Mutating a minibinder against a Bacillota anti-sigma factor antagonist

The target is an anti-sigma factor antagonist from Bacillota.

Target sequence: MEVALTQKESCLIAALNGELDVATVPWARAQLEAALTPGIKGLVLDVSRVTFMDSSGLGFLLGRYRWFMERGGAVAVAGARSQVKRVLELSGLAKIMPVTATVKEALERVGREK

Starting binder: SNDEESSGDDSKEEKIRRIRTKLRSLEDVIKQIELLIEFLERKGDDEEVIKFLEEFLEEFKGEYKKLKKLLDELEEKQ

Folding the sequences together gives this model.
Amino acid sequence: MEVALTQKESCLIAALNGELDVATVPWARAQLEAALTPGIKGLVLDVSRVTFMDSSGLGFLLGRYRWFMERGGAVAVAGARSQVKRVLELSGLAKIMPVTATVKEALERVGREK
Amino acid sequence: SNDEESSGDDSKEEKIRRIRTKLRSLEDVIKQIELLIEFLERKGDDEEVIKFLEEFLEEFKGEYKKLKKLLDELEEKQ
């Protein structure tokens, strides 16, 4: 699991590469937590390079959502493909946070939230 | 002298490992859903989202129970 972080305005963009599962979620969480500063109000999780996601991966997304909501921020997930897309669709995650085809769309959705 | 019967155990061991991995992943998502429900309840809003999350939680807990039972059965055959 690799995590690439960039920041656009007050939004952190986390591009995840590899498998997002029970073995890798602790690493991904630690990378995000190390990058969070008080000025960051939003998170876009780019999962376009995630090749597999299990229930721990869903828990990771929900945990990031809760963390930002506690601080008045917002989270969106972008670029899900194949197995990951099916997992997100079956879970109904879109009822909780934006799930978008592209990072650009996700940034727009996160930018509308407070 | 060499009566080790590991070949069948290797396949069964792989099944046990996959089930344990799935149980761990279910524990993680269950915990995160519970924490999110607790947060939303304290906020005093989002009743529809809370109801969705409670149904979601029930599905994961049910899967956990089924897999835990299967794991117990596999380990008893040792």
């Amino acid at each position: 699991m690799e995590v690439a972080l960039t920041q656009k305005e007050s939004c952190l963009i986390a591009a995840l590469n590899g498998e997002l599962d029970v073995a890798t979620v602790p690493w991904a969480r630690a990378q995000l937590e190390a990058a969070l500063t008080p000025g960051i109000k939003g998170l876009v999780l780019d999962v376009s390079r995630v090749t597999f996601m299990d229930s721990s991966g869903l828990g990771f997304l929900l945990g990031r959502y809760r963390w930002f909501m506690e601080r008045g921020g917002a989270v969106a997930v972008a670029g899900a493909r194949s197995q990951v897309k099916r997992v997100l669709e079956l879970s109904g995650l879109a009822k909780i946070m934006p799930v978008t085809a592209t990072v650009k769309e996700a940034l727009e959705r996160v930018g509308r939230e407070k | 002298s060499n009566d080790e019967e590991s070949s069948g155990d290797d396949s069964k061991e792989e099944k046990i490992r996959r089930i344990r991995t799935k149980l761990r992943s279910l524990e993680d998502v269950i915990k995160q859903i519970e924490l999110l429900i607790e947060f939303l309840e304290r906020k005093g809003d989002d009743e529809e989202v809370i109801k969705f999350l409670e149904e979601f939680l029930e599905e994961f807990k049910g899967e956990y129970k089924k897999l835990k039972k299967l794991l117990d059965e596999l380990e008893e055959k040792q």

All structures and effects on binding described here are computed predictions, not laboratory measurements.

The first round makes D28L in helix 1 of the binder, and predicted affinity falls sharply. D28 sits against target S56 and hydrogen bonds to it, whereas the leucine variant cannot be placed reliably on the target. Leucine has no polar group to offer a serine hydroxyl, so losing that bond may contribute, although there are no new contacts to check this against. The starting design remains the parent sequence.

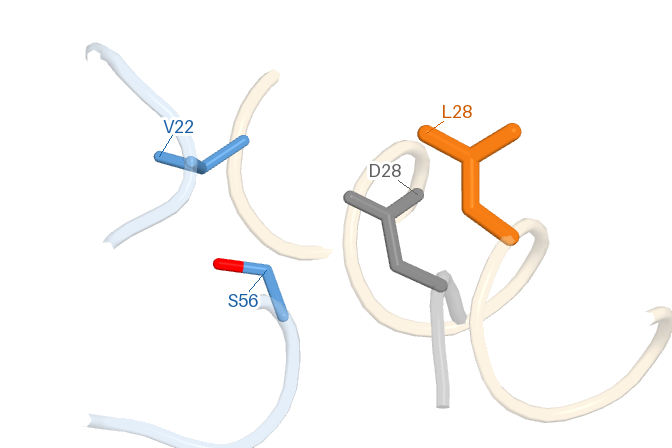
Binder mutation D28L near target V22 and S56, with the old side chain in gray, the new one in orange and target residues in blue. Throughout, dashed lines are the polar contacts of just the one model drawn; the discussion ignores those that don't recur across predictions.

Round two combines D28I, Q32E and L35E, which together are expected to enhance affinity greatly. Binder I28 still touches target S56, without the hydrogen bond. E32 keeps the glutamine's contact with target G59, E35 keeps the leucine's contact with target R66, and both glutamates form salt bridges to that arginine. Placing two negative charges a helical turn apart beside a positive one is a plausible source of the gain, but no single mutation can be credited. Evidently the hydrogen bond at position 28 is dispensable in this setting, so its loss is at best a partial explanation for D28L. All three mutations enter the parent sequence.

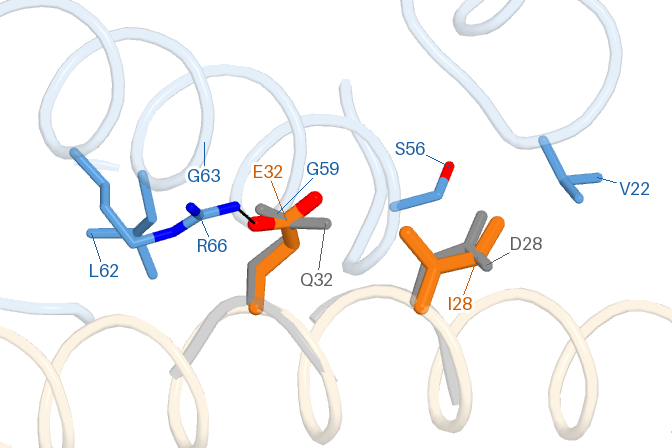
Q32E and D28I, shown with target V22, S56, G59, L62, G63 and R66.

Next come E32K, F39Y and F56M, a set predicted to be strongly deleterious. In the parent sequence, E32 pairs with target R66, F39 lies across target R66, M69 and E70, and F56 in helix 2 meets target S91. The variant has no dependable binding mode and is dropped. Turning a glutamate into a lysine beside an arginine is an obvious suspect, though the added hydroxyl at 39 and the flexible methionine at 56 could also matter.

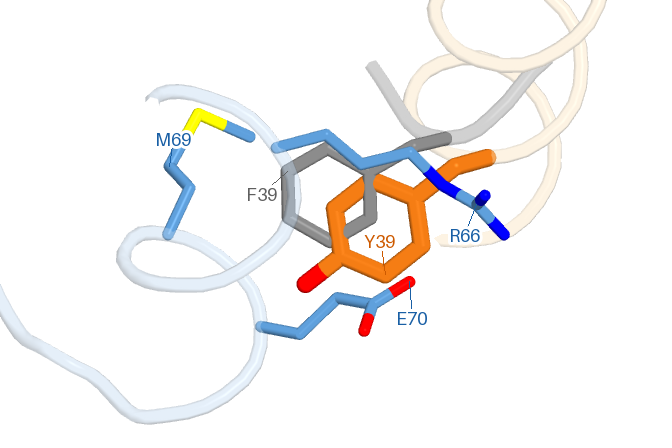
F39Y beside target R66, M69 and E70.

F52H, in binder helix 2, is expected to help. The phenylalanine rests against target G92, K95 and I96. Histidine preserves those contacts and adds a hydrogen bond to the backbone of target S91. The likely advantage is that imidazole still provides a flat ring for packing, while its nitrogens can satisfy a backbone polar group that a phenyl ring cannot. H52 is carried forward.

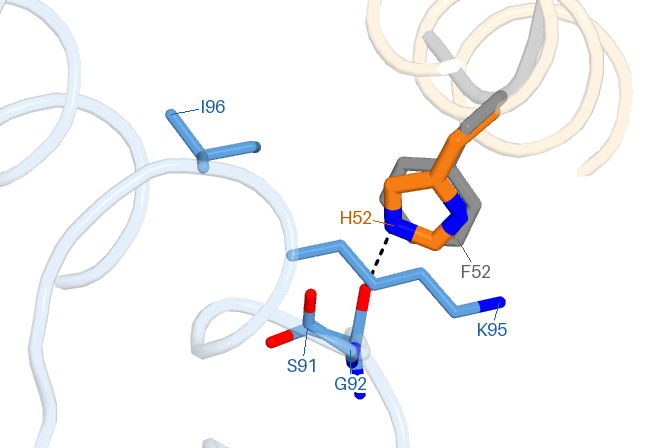
F52H with target S91, G92, K95 and I96.

Round five tests F39K alone, and it is expected to reduce affinity severely. The binder's phenylalanine covers target R66, M69 and E70, but with lysine no convincing complex emerges. Lysine might seem a good partner for E70, yet it also brings positive charge close to R66 and removes a broad nonpolar face. This patch probably favors hydrophobic cover for the methionine and the aliphatic stems of its charged neighbors. F39 stays.

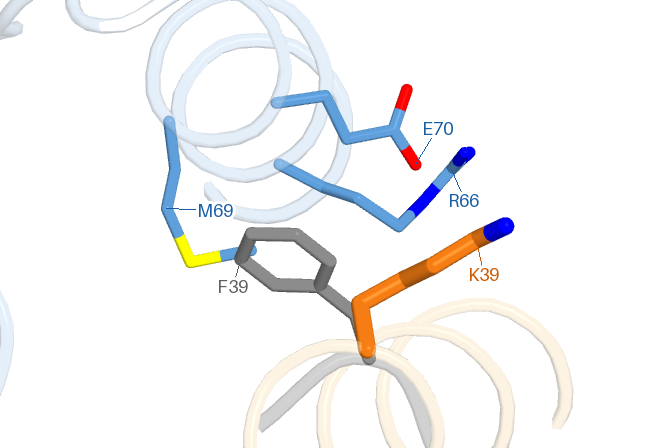
F39K and the target residues R66, M69 and E70.

With G62K in binder helix 2, predicted affinity is essentially unchanged. Neither the glycine nor the lysine makes a lasting contact with the target. Lysine generally suits a helix better than glycine does, but any such benefit does not show up here, and the mutation is not retained.

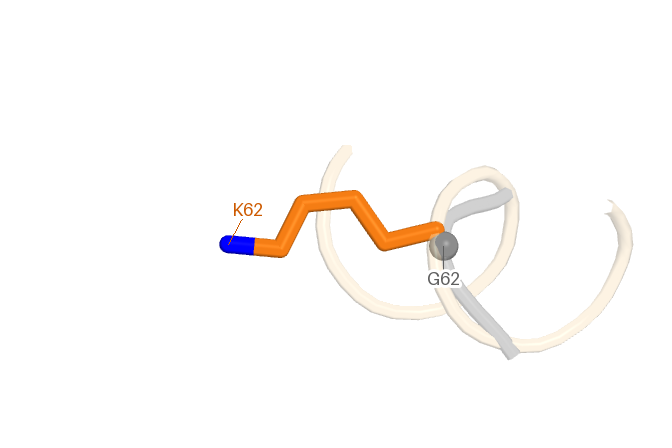
G62K on the binder, with no target residue near enough to be drawn.

Round seven introduces L26H, E35Y and F39H, and predicted affinity drops steeply. In the parent sequence, L26 only grazes target S55, E35 makes a salt bridge with target R66, and F39 covers the patch around target M69. The variant's position on the target is too uncertain for its contacts to be read. Tyrosine removes a complementary charge and the histidines make two hydrophobic sites more polar, so several causes are possible. None of these mutations is kept.

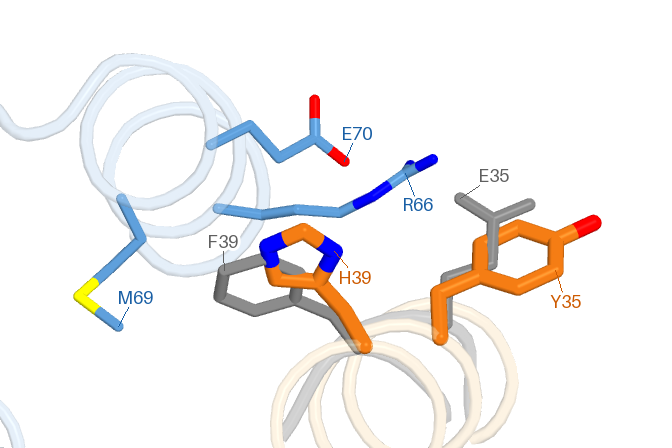
F39H and E35Y near target R66, M69 and E70.

E32K is then tried by itself and is expected to hurt badly. Binder E32 lies against target G59 and pairs with target R66, while the lysine variant fails to settle into a credible complex. Repulsion from the arginine is a reasonable inference. This mutation could therefore have been enough to spoil round three, although that does not show F39Y or F56M to be harmless. The parent sequence keeps E32.

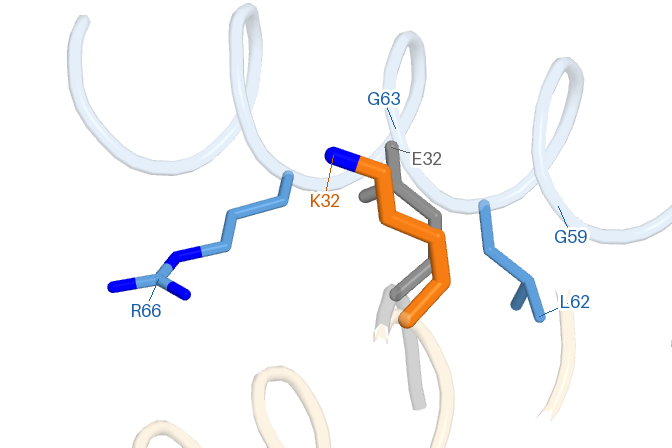
E32K with target G59, L62, G63 and R66.

In round nine, F56L in helix 2 is predicted to be beneficial. At this stage binder F56 touches target L58 and S91, and the leucine retains only the contact with S91. The contacts alone do not explain the gain; perhaps a smaller hydrophobic side chain lets the surrounding surfaces fit together more comfortably. L56 joins the parent sequence.

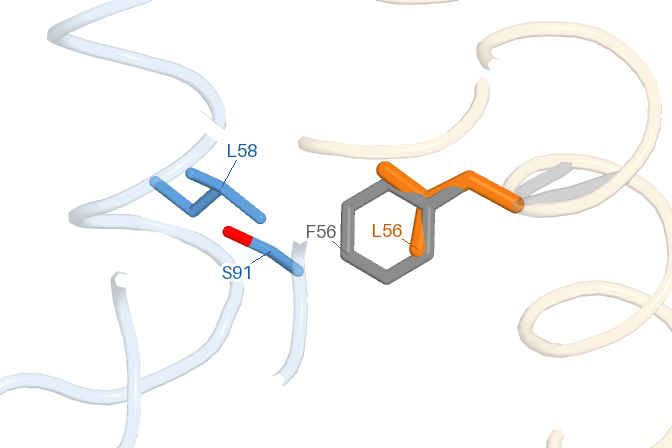
F56L next to target L58 and S91.

Round ten brings together E32N, L36A and F39K, and a large loss of affinity is predicted. In the updated parent sequence, E32 still contacts target G59, though its salt bridge is no longer seen. Binder L36 nestles among target L62, Y65 and R66, and F39 continues that coverage toward target M69 and E70. No trustworthy arrangement is found for the variant, which is discarded. F39K was already damaging alone, so this says little about the other two mutations.

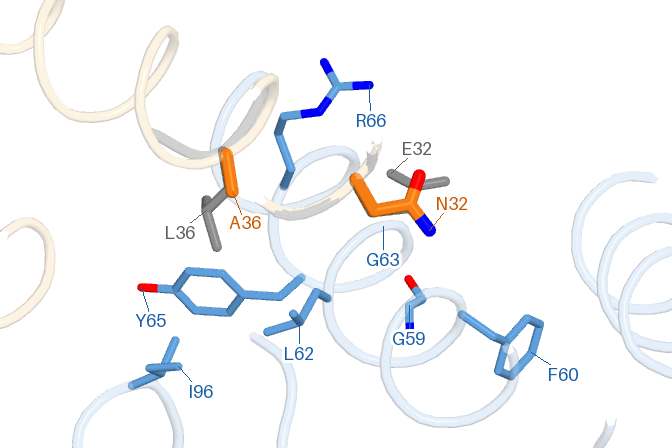
L36A and E32N, with the variant laid onto the earlier design's pose, near target G59, L62, G63, Y65, R66 and I96.

The single mutation L36G is expected to reduce affinity by a wide margin. Where leucine fits against target L62, Y65 and R66, glycine only brushes L62 and R66, and the binder shifts position. Binder I28 loses target S56, and V29 trades target S55 and L58 for S56. Binder S25 now reaches target V22 and E32 forms a salt bridge with target R29, but these additions do not compensate. L36 appears to be an anchor that holds helix 1 in register, and glycine may also loosen the helix itself. The leucine is retained.

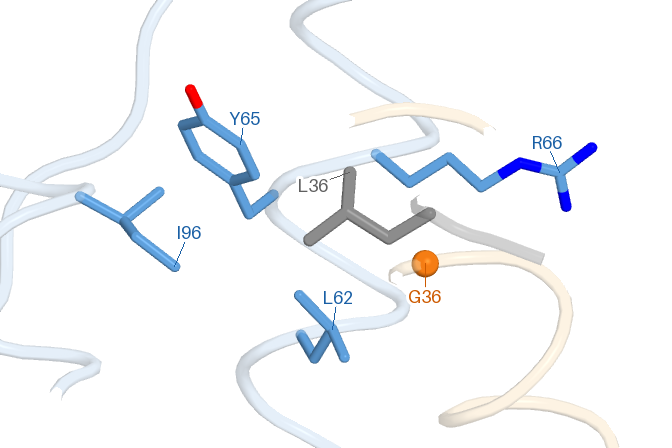
L36G among target L62, Y65, R66 and I96.

Round twelve makes L26F, L36F and L56V, and predicted affinity falls. Binder F26 engages target S55 more fully than leucine did, and F36 adds target M69 and I96 to the existing contacts at that position. V56 touches target G92 and L93 instead of S91, and binder T21 picks up target V22. Meanwhile, binder F60 moves from target L58 to S91, and H52 loses its hydrogen bond to the S91 backbone. The altered side chains may gain contact at the expense of a better fit along helix 2, though the blame cannot be divided among them. The parent sequence is unchanged.

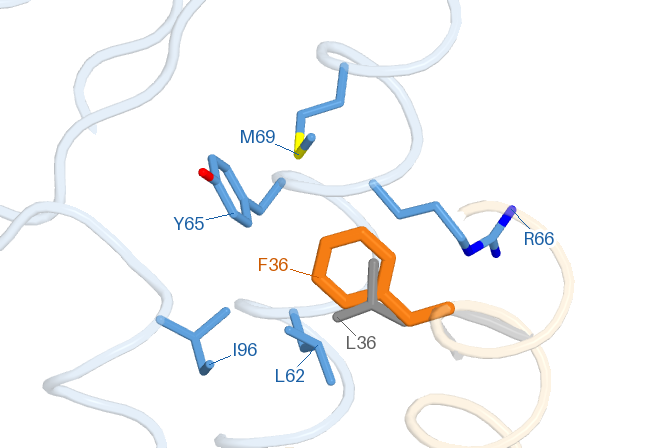
L36F with target L62, Y65, R66, M69 and I96.

The combination of E14R, I28Q and L67V is predicted to be neutral. Binder positions 14 and 67 have no persistent target contacts before or after, and Q28 leans on target S56 as the isoleucine does. This suggests that position 28 need not be hydrophobic in the present background. The set is not adopted.

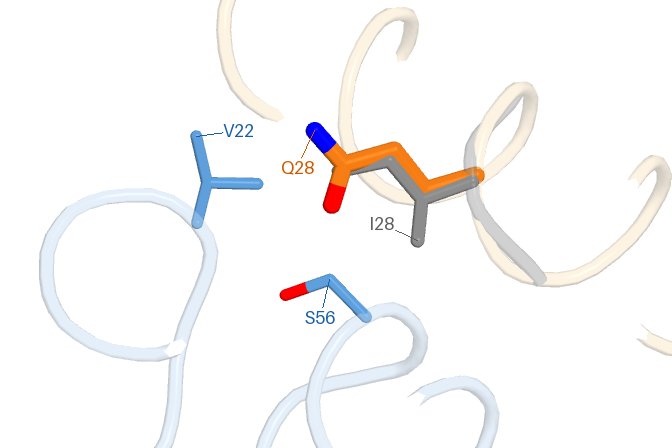
I28Q beside target V22 and S56.

Round fourteen tries F39L, which leaves predicted affinity about where it was. Leucine reaches the same target residues as phenylalanine, namely R66, M69 and E70, and binder K43 gains a hydrogen bond to the backbone of target M69. Taken with F39K, this implies that nonpolar bulk matters here more than aromaticity. With no clear gain, the parent sequence keeps F39.

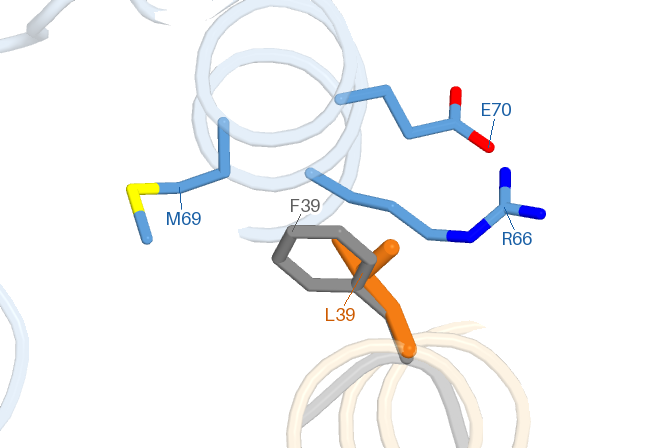
F39L alongside target R66, M69 and E70.

L26S, I28Q and F39D follow as a group and are expected to be highly deleterious. The original side chains make a glancing contact with target S55, touch target S56 and cover the target's M69 patch, respectively. The variant yields no reliable bound structure and is set aside. Since I28Q was tolerated in another combination, suspicion falls on the other two. Aspartate at 39 removes nonpolar surface and puts a negative charge near target E70, while serine at 26 could weaken the binder's own packing.

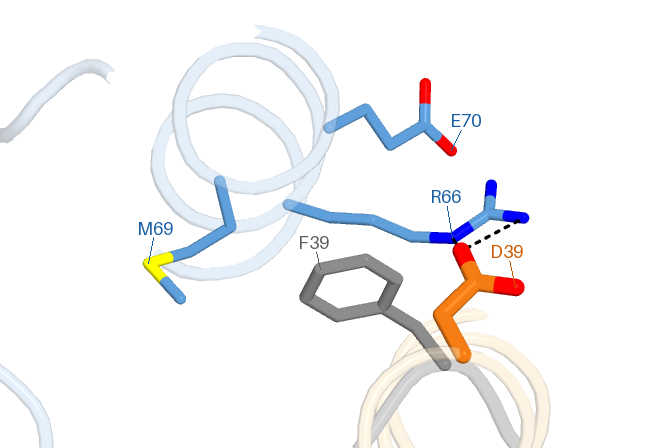
F39D near target R66, M69 and E70.

Round sixteen makes E32D, and predicted affinity falls a long way. Both acids contact target G59, so the contacts offer no clear explanation. Charge is conserved, which means that a negative residue at this position is not sufficient. Aspartate's shorter reach or its lower helix propensity may be responsible. E32 is kept.

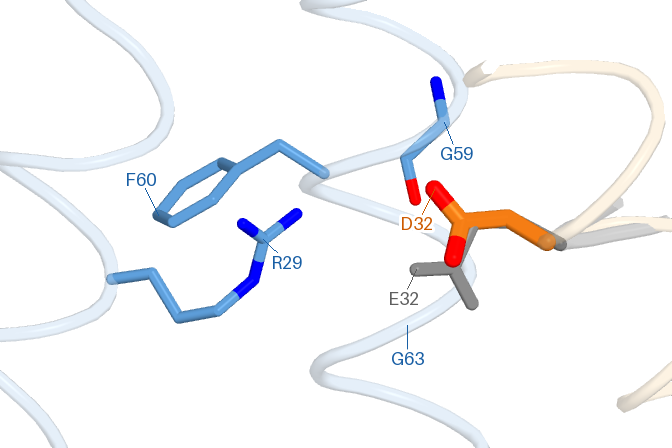
E32D with target R29, G59, F60 and G63.

The best design overall is the parent sequence established in round nine, carrying D28I, Q32E, L35E, F52H and F56L. Its predicted affinity is far higher than that of the starting binder, and its interface is modelled with confidence.

Final binder: SNDEESSGDDSKEEKIRRIRTKLRSLEIVIKEIEELIEFLERKGDDEEVIKHLEELLEEFKGEYKKLKKLLDELEEKQ

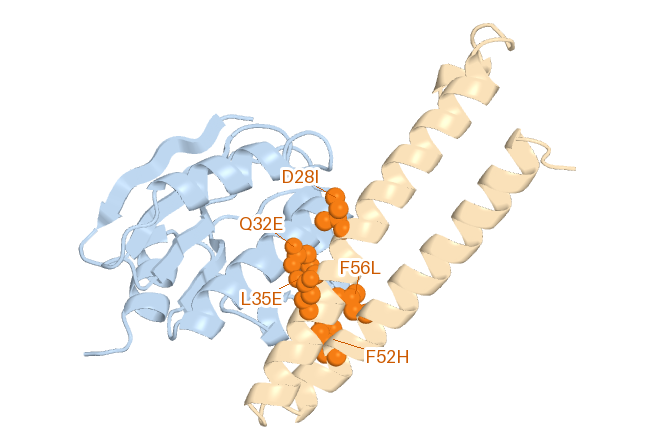
The whole final complex, with the target in pale blue, the binder in pale orange and side chains that differ from the start as orange spheres.

For this target, the predictions favor a binder helix with a hydrophobic stripe running from target S55 to M69. Binder V29 meets target S55, L58 and G59, I33 meets target L62, and L36 and F39 cover the stretch around target Y65, R66 and M69. Leucine is the favored residue among those tried at 36, while 39 accepts either phenylalanine or leucine. Alongside this stripe, glutamates are favored at 32, over target G59, and at 35, which holds the salt bridge to target R66 in the final model. Toward the other end, binder R24 contacts target V22, S25 hydrogen bonds to target S55, and position 28 appears to accept isoleucine or glutamine against target S56.

On helix 2, the predictions favor histidine at 52, where it touches target K95 and I96 and hydrogen bonds to the backbone of target S91 and G92, and leucine over phenylalanine at 56. Binder L53 and F60 add nonpolar contact with target I96 and L58, respectively. The changes to avoid, on these predictions, are lysine or aspartate at 32, glycine at 36, lysine and probably aspartate at 39, and leucine at 28, at least in the starting background. Larger side chains also deserve caution, since extra contacts need not raise predicted affinity when existing ones are disturbed.